Researcher: The target is the sporulation transcriptional regulator SpoIIID, and the binder is an antibody Fv.

Target sequence: MKGYIEERAIELAGFIIENNATVRAAAKKFGISKSTVHKDVTERLAKINTVLAEETKKVLEKNKAERHIRGGMATKAKYKQRSEAMLKKKRENDKYKHG

Starting design: VH: EVQLVQSGAEVKKPGASVKVSCKASGYTFTDYYMHWVRQAPGQGLEWIGGIDLEDGGTKYRRKFQGRVTMTADTSTSTVYMELSSLRSEDTAVYYCTRVLFKFSKSPLGYWGQGTLVTVSS VL: DVQVTQSPSSLSASVGDRVTITCRSSQSLVRPSGTNGLSWYLHKPGKAPQLLIYGALIRASGVPDRFSGSGSGTDFTLTISSLQPEDFATYYCLQSLEYPNTFGQGTKVEIK

Predicted complex (target, then binder):
Amino acid sequence: MKGYIEERAIELAGFIIENNATVRAAAKKFGISKSTVHKDVTERLAKINTVLAEETKKVLEKNKAERHIRGGMATKAKYKQRSEAMLKKKRENDKYKHG
Amino acid sequence: EVQLVQSGAEVKKPGASVKVSCKASGYTFTDYYMHWVRQAPGQGLEWIGGIDLEDGGTKYRRKFQGRVTMTADTSTSTVYMELSSLRSEDTAVYYCTRVLFKFSKSPLGYWGQGTLVTVSS
Amino acid sequence: DVQVTQSPSSLSASVGDRVTITCRSSQSLVRPSGTNGLSWYLHKPGKAPQLLIYGALIRASGVPDRFSGSGSGTDFTLTISSLQPEDFATYYCLQSLEYPNTFGQGTKVEIK
């Protein structure tokens, strides 16, 4: 279904951009494979909305580059600690009250 | 096709409460946050708050805290906003609006038609 | 709270004119992803608001390409390259980086 696939690509891109998400995180959220996410937000999205595709690509390349910064155990531990602090702040900012 | 259909206009006296409904269709109701925005006569748009339809969690603008309650009925795909202790300055058009993406701080992508609430003595 | 201020508050223009509206935020709207939590809406009396631009730059589905957004950080611009009769409306920017979400005060675009 052409219309469904286009809508999915837009939704995936929005999720990635708004949440600074990885392909793995988007795949989990949407219940689809990582390869499907990647194809949607690269190949398919570029045919639908070029600006959205470019902004999404920037987020994905940033996430990929950050993973390549990994080095020795100390550097990895330090980088992970910063990432966990950022996620904690994001969760606190996004949290809703029940009731 | 995403649709948000709101309940009809209301006339209330100061001190009363109003409950506005917003029936959603054309998507998976619990996947997206719903927000409420109002516009008083001659004024701009004002964000009231939002509800996470997955777990019922809410966030309200501080000026409405204690007077507003947002709830949902997943069996009817309907969100409600109740505003109590009404004042004349609460006269406004109230909109339900669904986030564009599956994220609470997403742009507001889809809007109901609006519900006029008039508070007069 | 994050404050957003639009300029101008109103303007008069003719069909075919280029229209530029600015939105200035009291703090940076850059998300951790590098995109901006800034969107633009069109609003006509008696109708629901309509999303035009999100992420400061991205045109929403179905929005004509005469609408464009630019800027990053604290300064943003909505441009209408050639104003059409249906574009006479009030325009709002919205920051959605931090709660409470806050709208600009609006810019009314009127027929000259």
């Amino acid at each position: 279904m052409k219309g469904y696939i286009e809508e999915r690509a837009i939704e995936l891109a929005g999720f990635i951009i708004e949440n600074n998400a990885t392909v793995r995180a988007a795949a989990k959220k949407f219940g689809i494979s990582k390869s499907t996410v990647h194809k949607d937000v690269t190949e398919r999205l570029a045919k639908i909305n070029t600006v959205l595709a470019e902004e999404t690509k920037k987020v994905l390349e940033k996430n990929k580059a950050e993973r390549h910064i990994r080095g020795g155990m100390a550097t990895k531990a330090k980088y992970k600690q910063r990432s966990e602090a950022m996620l904690k702040k994001k969760r606190e900012n996004d949290k809703y009250k029940h009731g | 096709e995403v649709q948000l259909v709101q309940s009809g206009a209301e006339v209330k006296k100061p001190g009363a409460s109003v409950k506005v409904s917003c029936k959603a269709s054309g998507y998976t109701f619990t996947d997206y946050y719903m927000h409420w925005v109002r516009q008083a006569p001659g004024q701009g748009l004002e964000w009231i708050g939002g509800i996470d339809l997955e777990d019922g969690g809410t966030k309200y603008r501080r000026k409405f805290q204690g007077r507003v309650t947002m709830t949902a009925d997943t069996s009817t795909s309907t969100v409600y906003m109740e505003l109590s202790s009404l004042r004349s300055e609460d006269t406004a058009v109230y909109y339900c609006t669904r986030v564009l993406f599956k994220f609470s701080k997403s742009p507001l992508g889809y809007w109901g038609q609006g519900t006029l609430v008039t508070v007069s003595s | 709270d994050v404050q957003v201020t639009q300029s101008p508050s109103s303007l008069s223009a003719s069909v075919g004119d280029r229209v530029t509206i600015t939105c200035r935020s009291s703090q940076s709207l850059v998300r951790p992803s590098g995109t901006n939590g800034l969107s633009w809406y069109l609003h006509k009396p008696g109708k629901a608001p309509q999303l035009l631009i999100y992420g400061a730059l991205i045109r929403a589905s179905g929005v004509p390409d005469r609408f464009s957004g630019s800027g990053s950080g604290t300064d943003f611009t909505l441009t209408i390259s050639s104003l059409q009769p249906e574009d006479f409306a009030t325009y709002y920017c919205l920051q959605s980086l931090e709660y409470p979400n806050t709208f600009g005060q609006g810019t009314k675009v009127e027929i000259k």

How does this design sit on the target?

Modeller: It has no reliably predicted placement. All structures and outcomes here are computed, not measured. H: and L: mark the binder's heavy and light chains, and residues are numbered sequentially along each chain.

Researcher: What happens on mutating L:isoleucine 58 to phenylalanine, in CDR-L2?

Modeller: Predicted affinity falls. A branched aliphatic side chain becomes a larger aromatic one, but neither design settles on the target, so there are no contacts to explain the difference.

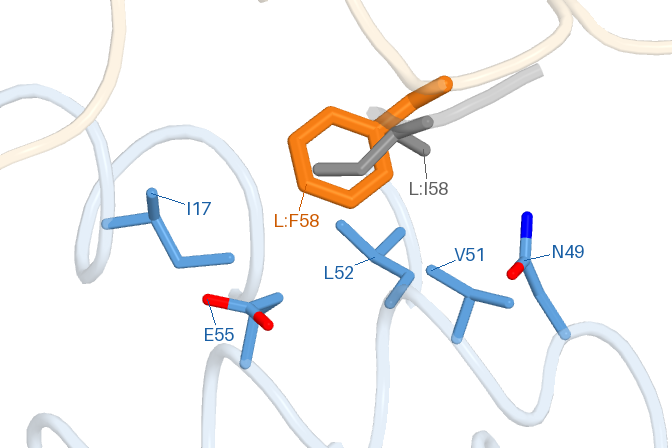
L:isoleucine 58 to phenylalanine, with the old side chain gray, the new one orange, and target residues including Val51, Leu52 and Glu55 blue. Only one of the repeated predictions is pictured each time, with dashes for its possible hydrogen bonds; the discussion ignores those that don't recur across predictions.

Researcher: And L:isoleucine 58 to proline?

Modeller: That is also a poorer predicted binder than the start, which remains the running best. Proline restricts the backbone and removes its amide hydrogen, which may not suit this loop, though the placement is again too uncertain to tell.

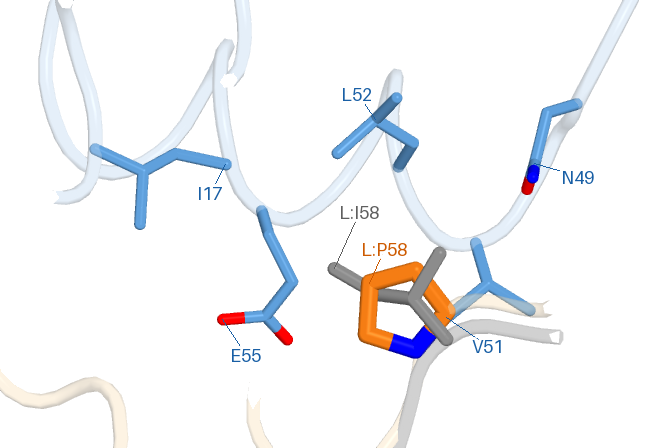
L:isoleucine 58 to proline, with target Val51, Leu52 and Glu55.

Researcher: What about L:tyrosine 99 to tryptophan, in CDR-L3?

Modeller: It is predicted to boost binding and becomes the running best. The Fv now takes a defined position, with L:Trp99 against target Tyr96. The broader indole ring plausibly offers that aromatic side chain more packing surface than tyrosine does.

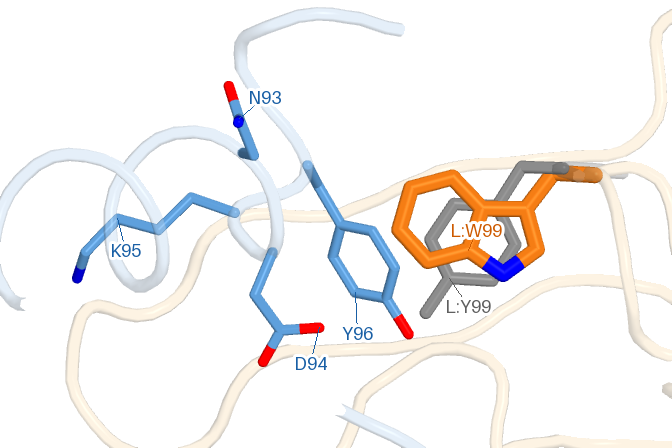
L:tyrosine 99 to tryptophan, with target Asp94, Lys95 and Tyr96.

Researcher: On that background, how does the combination of H:threonine 58 to histidine, H:leucine 100 to histidine and L:leucine 57 to valine fare?

Modeller: The predicted effect is strongly negative. In the running best, H:Thr58 in CDR-H2 grazes target Tyr96, H:Leu100 in CDR-H3 grazes target Glu11, and L:Leu57 in CDR-L2 brushes target Val51 and Glu55. With two new imidazoles and a shorter aliphatic side chain, the defined placement disappears. No single mutation can be blamed.

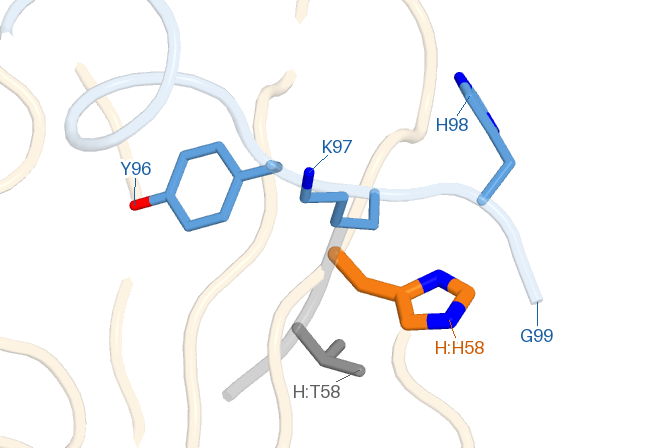
H:threonine 58 to histidine, with target Tyr96, Lys97 and His98.

Researcher: What of H:lysine 102 to phenylalanine and H:serine 104 to glycine, both in CDR-H3, with L:isoleucine 58 to threonine?

Modeller: Predicted affinity falls sharply, and the Fv loses its clear position. Beforehand, H:Lys102 lies against target Lys29 and Phe30, H:Ser104 hydrogen-bonds to target Asp94 and touches its Tyr96, and L:Ile58 rests on target Leu52 and Glu55. The round removes a charge, a bonding hydroxyl and some aliphatic surface, any of which could matter.

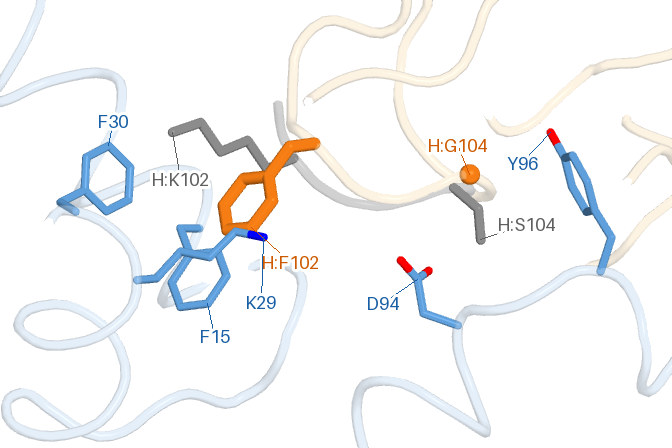
H:lysine 102 to phenylalanine and H:serine 104 to glycine, laid onto the earlier pose, with target Lys29, Phe30, Asp94 and Tyr96.

Researcher: How about L:proline 32 to histidine, in CDR-L1?

Modeller: It is predicted to be deleterious. The backbone of L:Pro32 hydrogen-bonds to target Lys62, whereas the histidine variant has no dependable placement. Proline's rigid ring may hold the loop in a shape that presents this backbone to the lysine.

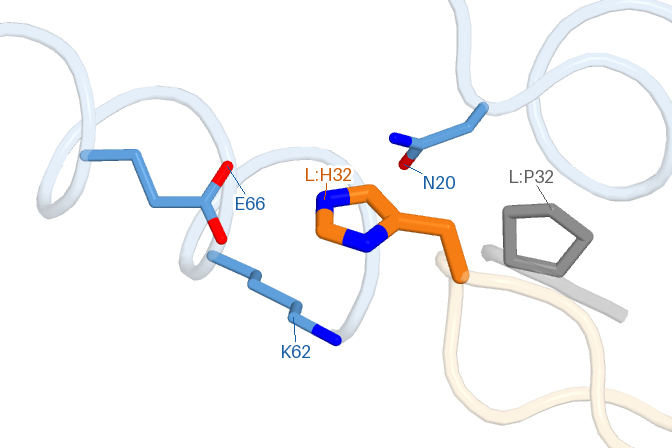
L:proline 32 to histidine, with target Asn20, Lys62 and Glu66.

Researcher: Back in CDR-L3, what does L:tryptophan 99 to threonine do?

Modeller: It is predicted to diminish binding, so tryptophan stays. Threonine makes no lasting contact with target Tyr96. Elsewhere, hydrogen bonds from H:Tyr33 to target Asp94 and from H:His35 to target Tyr96 go, while H:Asp55 and H:Thr58 gain bonds to target His98 and Lys97. Tryptophan outperforms both threonine and tyrosine, which suggests that its large ring surface matters.

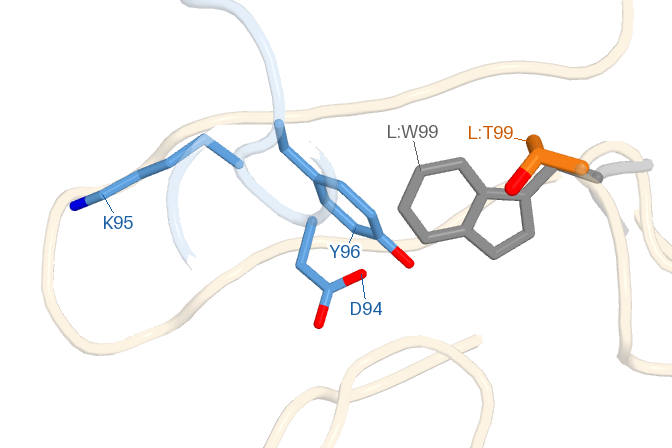
L:tryptophan 99 to threonine, with target Asp94, Lys95 and Tyr96.

Researcher: And H:aspartate 52 to tryptophan, in CDR-H2?

Modeller: The predicted effect is negative. Both side chains lie against target Tyr96, but the variant loses the H:His35 bond to that tyrosine, along with the contacts of H:Tyr33 and H:Phe103 with target Asp94. The extra bulk probably disturbs how this stretch of the target fits against the heavy chain.

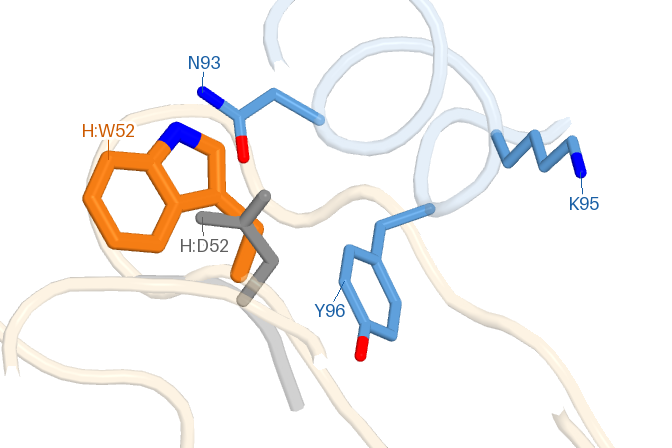
H:aspartate 52 to tryptophan, with target Asn93, Lys95 and Tyr96.

Researcher: What comes of L:leucine 57 to serine?

Modeller: A much poorer predicted binder, with no settled position. L:Leu57 only skims target Val51 and Glu55, so its contacts hardly explain so large a loss. Its hydrophobic bulk might support CDR-L2 in a way that small, polar serine cannot.

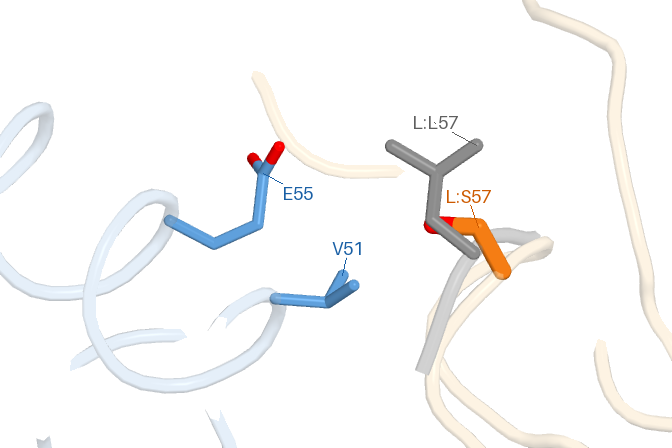
L:leucine 57 to serine, with target Val51 and Glu55.

Researcher: Take H:glycine 57 to tryptophan, H:phenylalanine 101 to histidine and L:serine 33 to phenylalanine together. What is the result?

Modeller: They are predicted to diminish binding greatly, leaving the placement unresolved. In the running best, H:Gly57 in CDR-H2 just reaches target Tyr96, and H:Phe101 in CDR-H3 covers target Ile10, Glu11, Gly14 and Glu18 along a helix. L:Ser33 in CDR-L1 bonds to the backbone of target Ile17, nestling against target Asn20 and Val59. Crowding at either small residue, or a more polar ring on the helix, could be responsible.

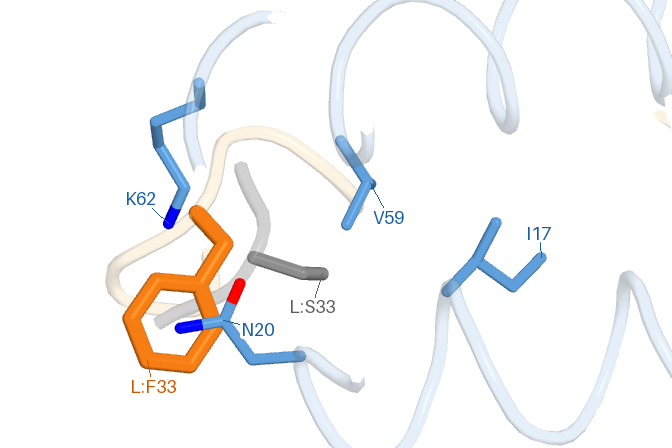
L:serine 33 to phenylalanine, laid onto the earlier pose, with target Ile17, Asn20 and Val59.

Researcher: What about the framework mutation L:tyrosine 54 to leucine?

Modeller: Predicted affinity falls steeply, and no clear arrangement remains. L:Tyr54 has only marginal contact with target Ile10 and Leu52, too little to account for this. Its ring may instead brace the neighbouring loops.

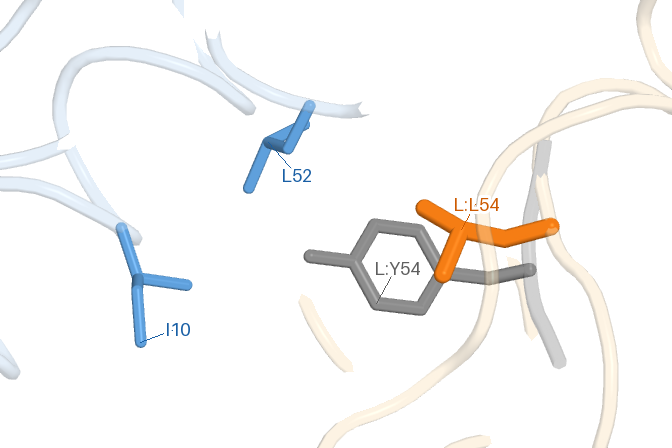
L:tyrosine 54 to leucine, with target Ile10 and Leu52.

Researcher: And H:histidine 35 to glutamine, in CDR-H1?

Modeller: That is predicted to be highly deleterious. H:His35 hydrogen-bonds to target Tyr96, and with glutamine the Fv cannot be placed reliably. Glutamine can also form hydrogen bonds, so the shape and rigidity of the imidazole may be what counts.

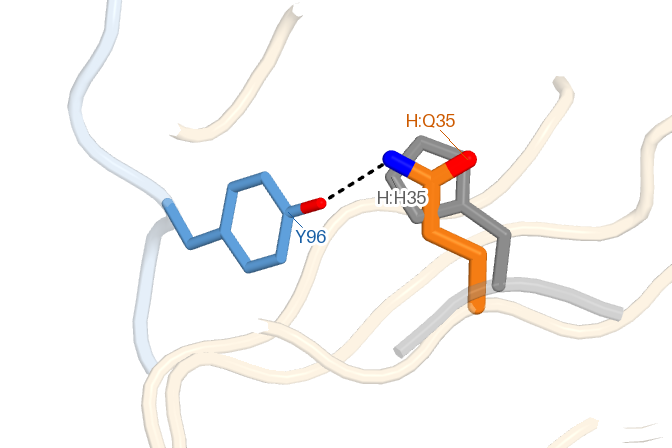
H:histidine 35 to glutamine, with target Tyr96.

Researcher: How does a round with H:aspartate 31 to asparagine, H:proline 107 to glycine and L:threonine 35 to asparagine turn out?

Modeller: Predicted affinity rises greatly, and all three join L:Trp99 in the running best. In CDR-L1, L:Asn35 stays against target Ile17 but exchanges threonine's bond to that residue's backbone for one to target Glu55, a natural partner for an amide. H:31, in CDR-H1, has no persistent contact either way, and H:Gly107, in CDR-H3, gives up proline's faint touch on target Glu18.

Other contacts reorganize. H:Lys102 gains packing and a backbone hydrogen bond with target Glu11, H:Phe103 meets target Phe15, and H:Ser104 now bonds to target Glu18. The H:Tyr33 and H:His35 bonds are lost, as is the contact of H:Phe101 with target Glu18. Glycine may let CDR-H3 settle along the helix, but the credit cannot be divided among the mutations.

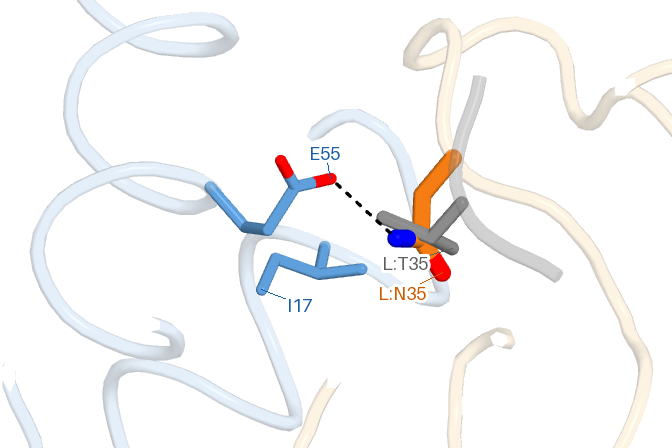
L:threonine 35 to asparagine, with target Ile17 and Glu55.

Researcher: From there, what about H:serine 104 to arginine, L:serine 33 to aspartate and L:isoleucine 58 to asparagine?

Modeller: The variant is a far poorer predicted binder and lacks a defined position. It replaces the serines that bond to target Glu18 and the backbone of target Ile17, plus the isoleucine lying on target Val51, Leu52 and Glu55. Arginine may be too long, aspartate cannot ordinarily donate a side-chain hydrogen bond, and asparagine is less suited to hydrophobic packing. Their separate effects are unknown.

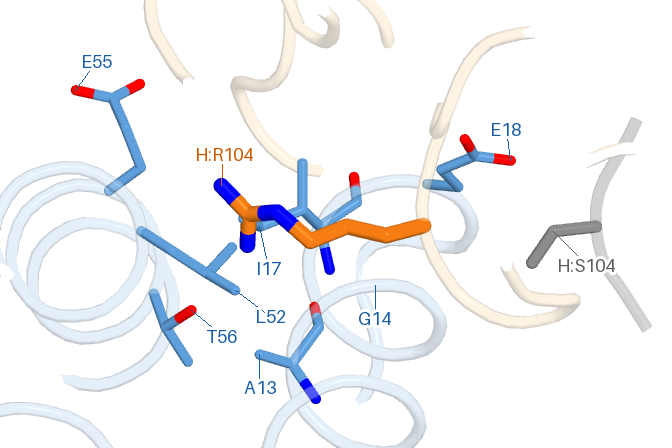
H:serine 104 to arginine, laid onto the earlier pose, with target Gly14, Ile17, Glu18 and Glu55.

Researcher: What does H:serine 104 to lysine do alone?

Modeller: Its predicted effect is strongly negative. Lysine still touches target Glu18 but loses serine's hydrogen bond, despite its complementary charge. The Fv shifts, bringing H:Lys105 onto target Lys95 and L:Glu98 onto target Lys97. A short, well-placed hydroxyl seems to fit here better than a long cation.

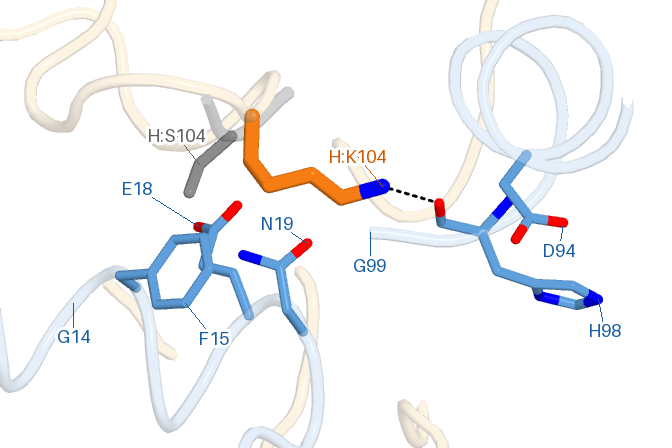
H:serine 104 to lysine, with target Phe15, Glu18 and Asn19.

Researcher: And H:aspartate 52 to leucine, H:glycine 57 to leucine and H:serine 104 to aspartate?

Modeller: Together they are predicted to diminish binding severely. H:Leu52 loses aspartate's contact with target Tyr96, and H:Leu57 brushes only target Lys97, where glycine grazes both. H:Asp104 bonds to target Asn19 but puts a negative charge beside target Glu18. Repulsion and lost packing are both plausible causes, though neither is isolated.

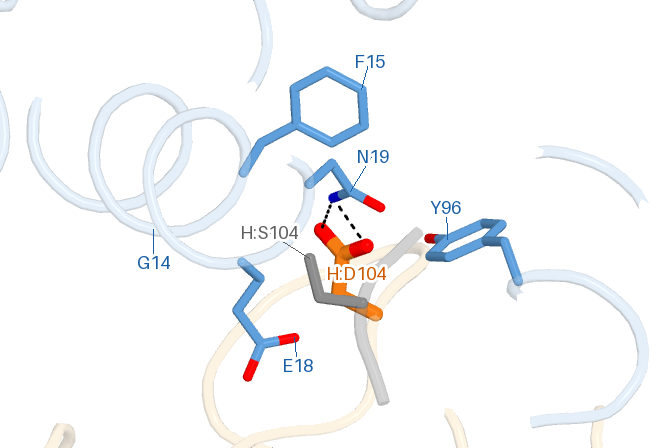
H:serine 104 to aspartate, with target Glu18, Asn19 and Tyr96.

Researcher: Which design is best overall?

Modeller: The one combining L:tyrosine 99 to tryptophan, H:aspartate 31 to asparagine, H:proline 107 to glycine and L:threonine 35 to asparagine. It is a far better predicted binder than the start, with moderate confidence in its modelled interface.

Its sequence is: VH: EVQLVQSGAEVKKPGASVKVSCKASGYTFTNYYMHWVRQAPGQGLEWIGGIDLEDGGTKYRRKFQGRVTMTADTSTSTVYMELSSLRSEDTAVYYCTRVLFKFSKSGLGYWGQGTLVTVSS VL: DVQVTQSPSSLSASVGDRVTITCRSSQSLVRPSGNNGLSWYLHKPGKAPQLLIYGALIRASGVPDRFSGSGSGTDFTLTISSLQPEDFATYYCLQSLEWPNTFGQGTKVEIK

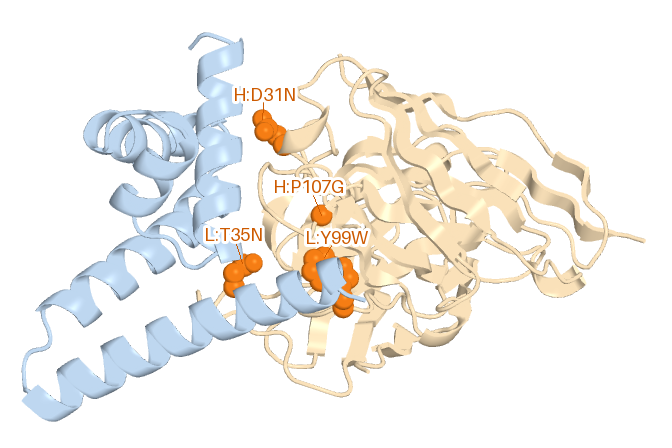
The whole final complex, with the target pale blue, the binder pale orange and the side chains that differ from the start as orange spheres.

Researcher: So what does this target want from a binder?

Modeller: The predictions favor contacts in three areas. Around the target helix carrying Glu11 and Glu18, they favor aromatic packing beside small hydrogen-bond donors. H:Phe101 covers target Ile10 and Gly14, and H:Phe103 meets target Phe15 and Phe30. H:Tyr32 and the H:Lys102 backbone bond to target Glu11, while H:Ser104, H:Ser106 and a salt bridge from L:Arg31 engage target Glu18.

Alongside, they favor compact CDR-L1 residues: rigid L:Pro32 by target Lys62, and polar L:Ser33 and L:Asn35 bonding to target Ile17 and Glu55. Aliphatic L:Ile58 covers target Val51 and Leu52. Near the target's C-terminus, its Tyr96 is best served by the broad ring of L:Trp99, with small H:Asp52 nearby.

The predictions disfavor lysine at H:104, and possibly any charge there, as well as tryptophan at H:52 and phenylalanine or proline at L:58. They also favor keeping H:His35, L:Tyr54 and L:Leu57, where single replacements carry large predicted costs despite limited direct contact.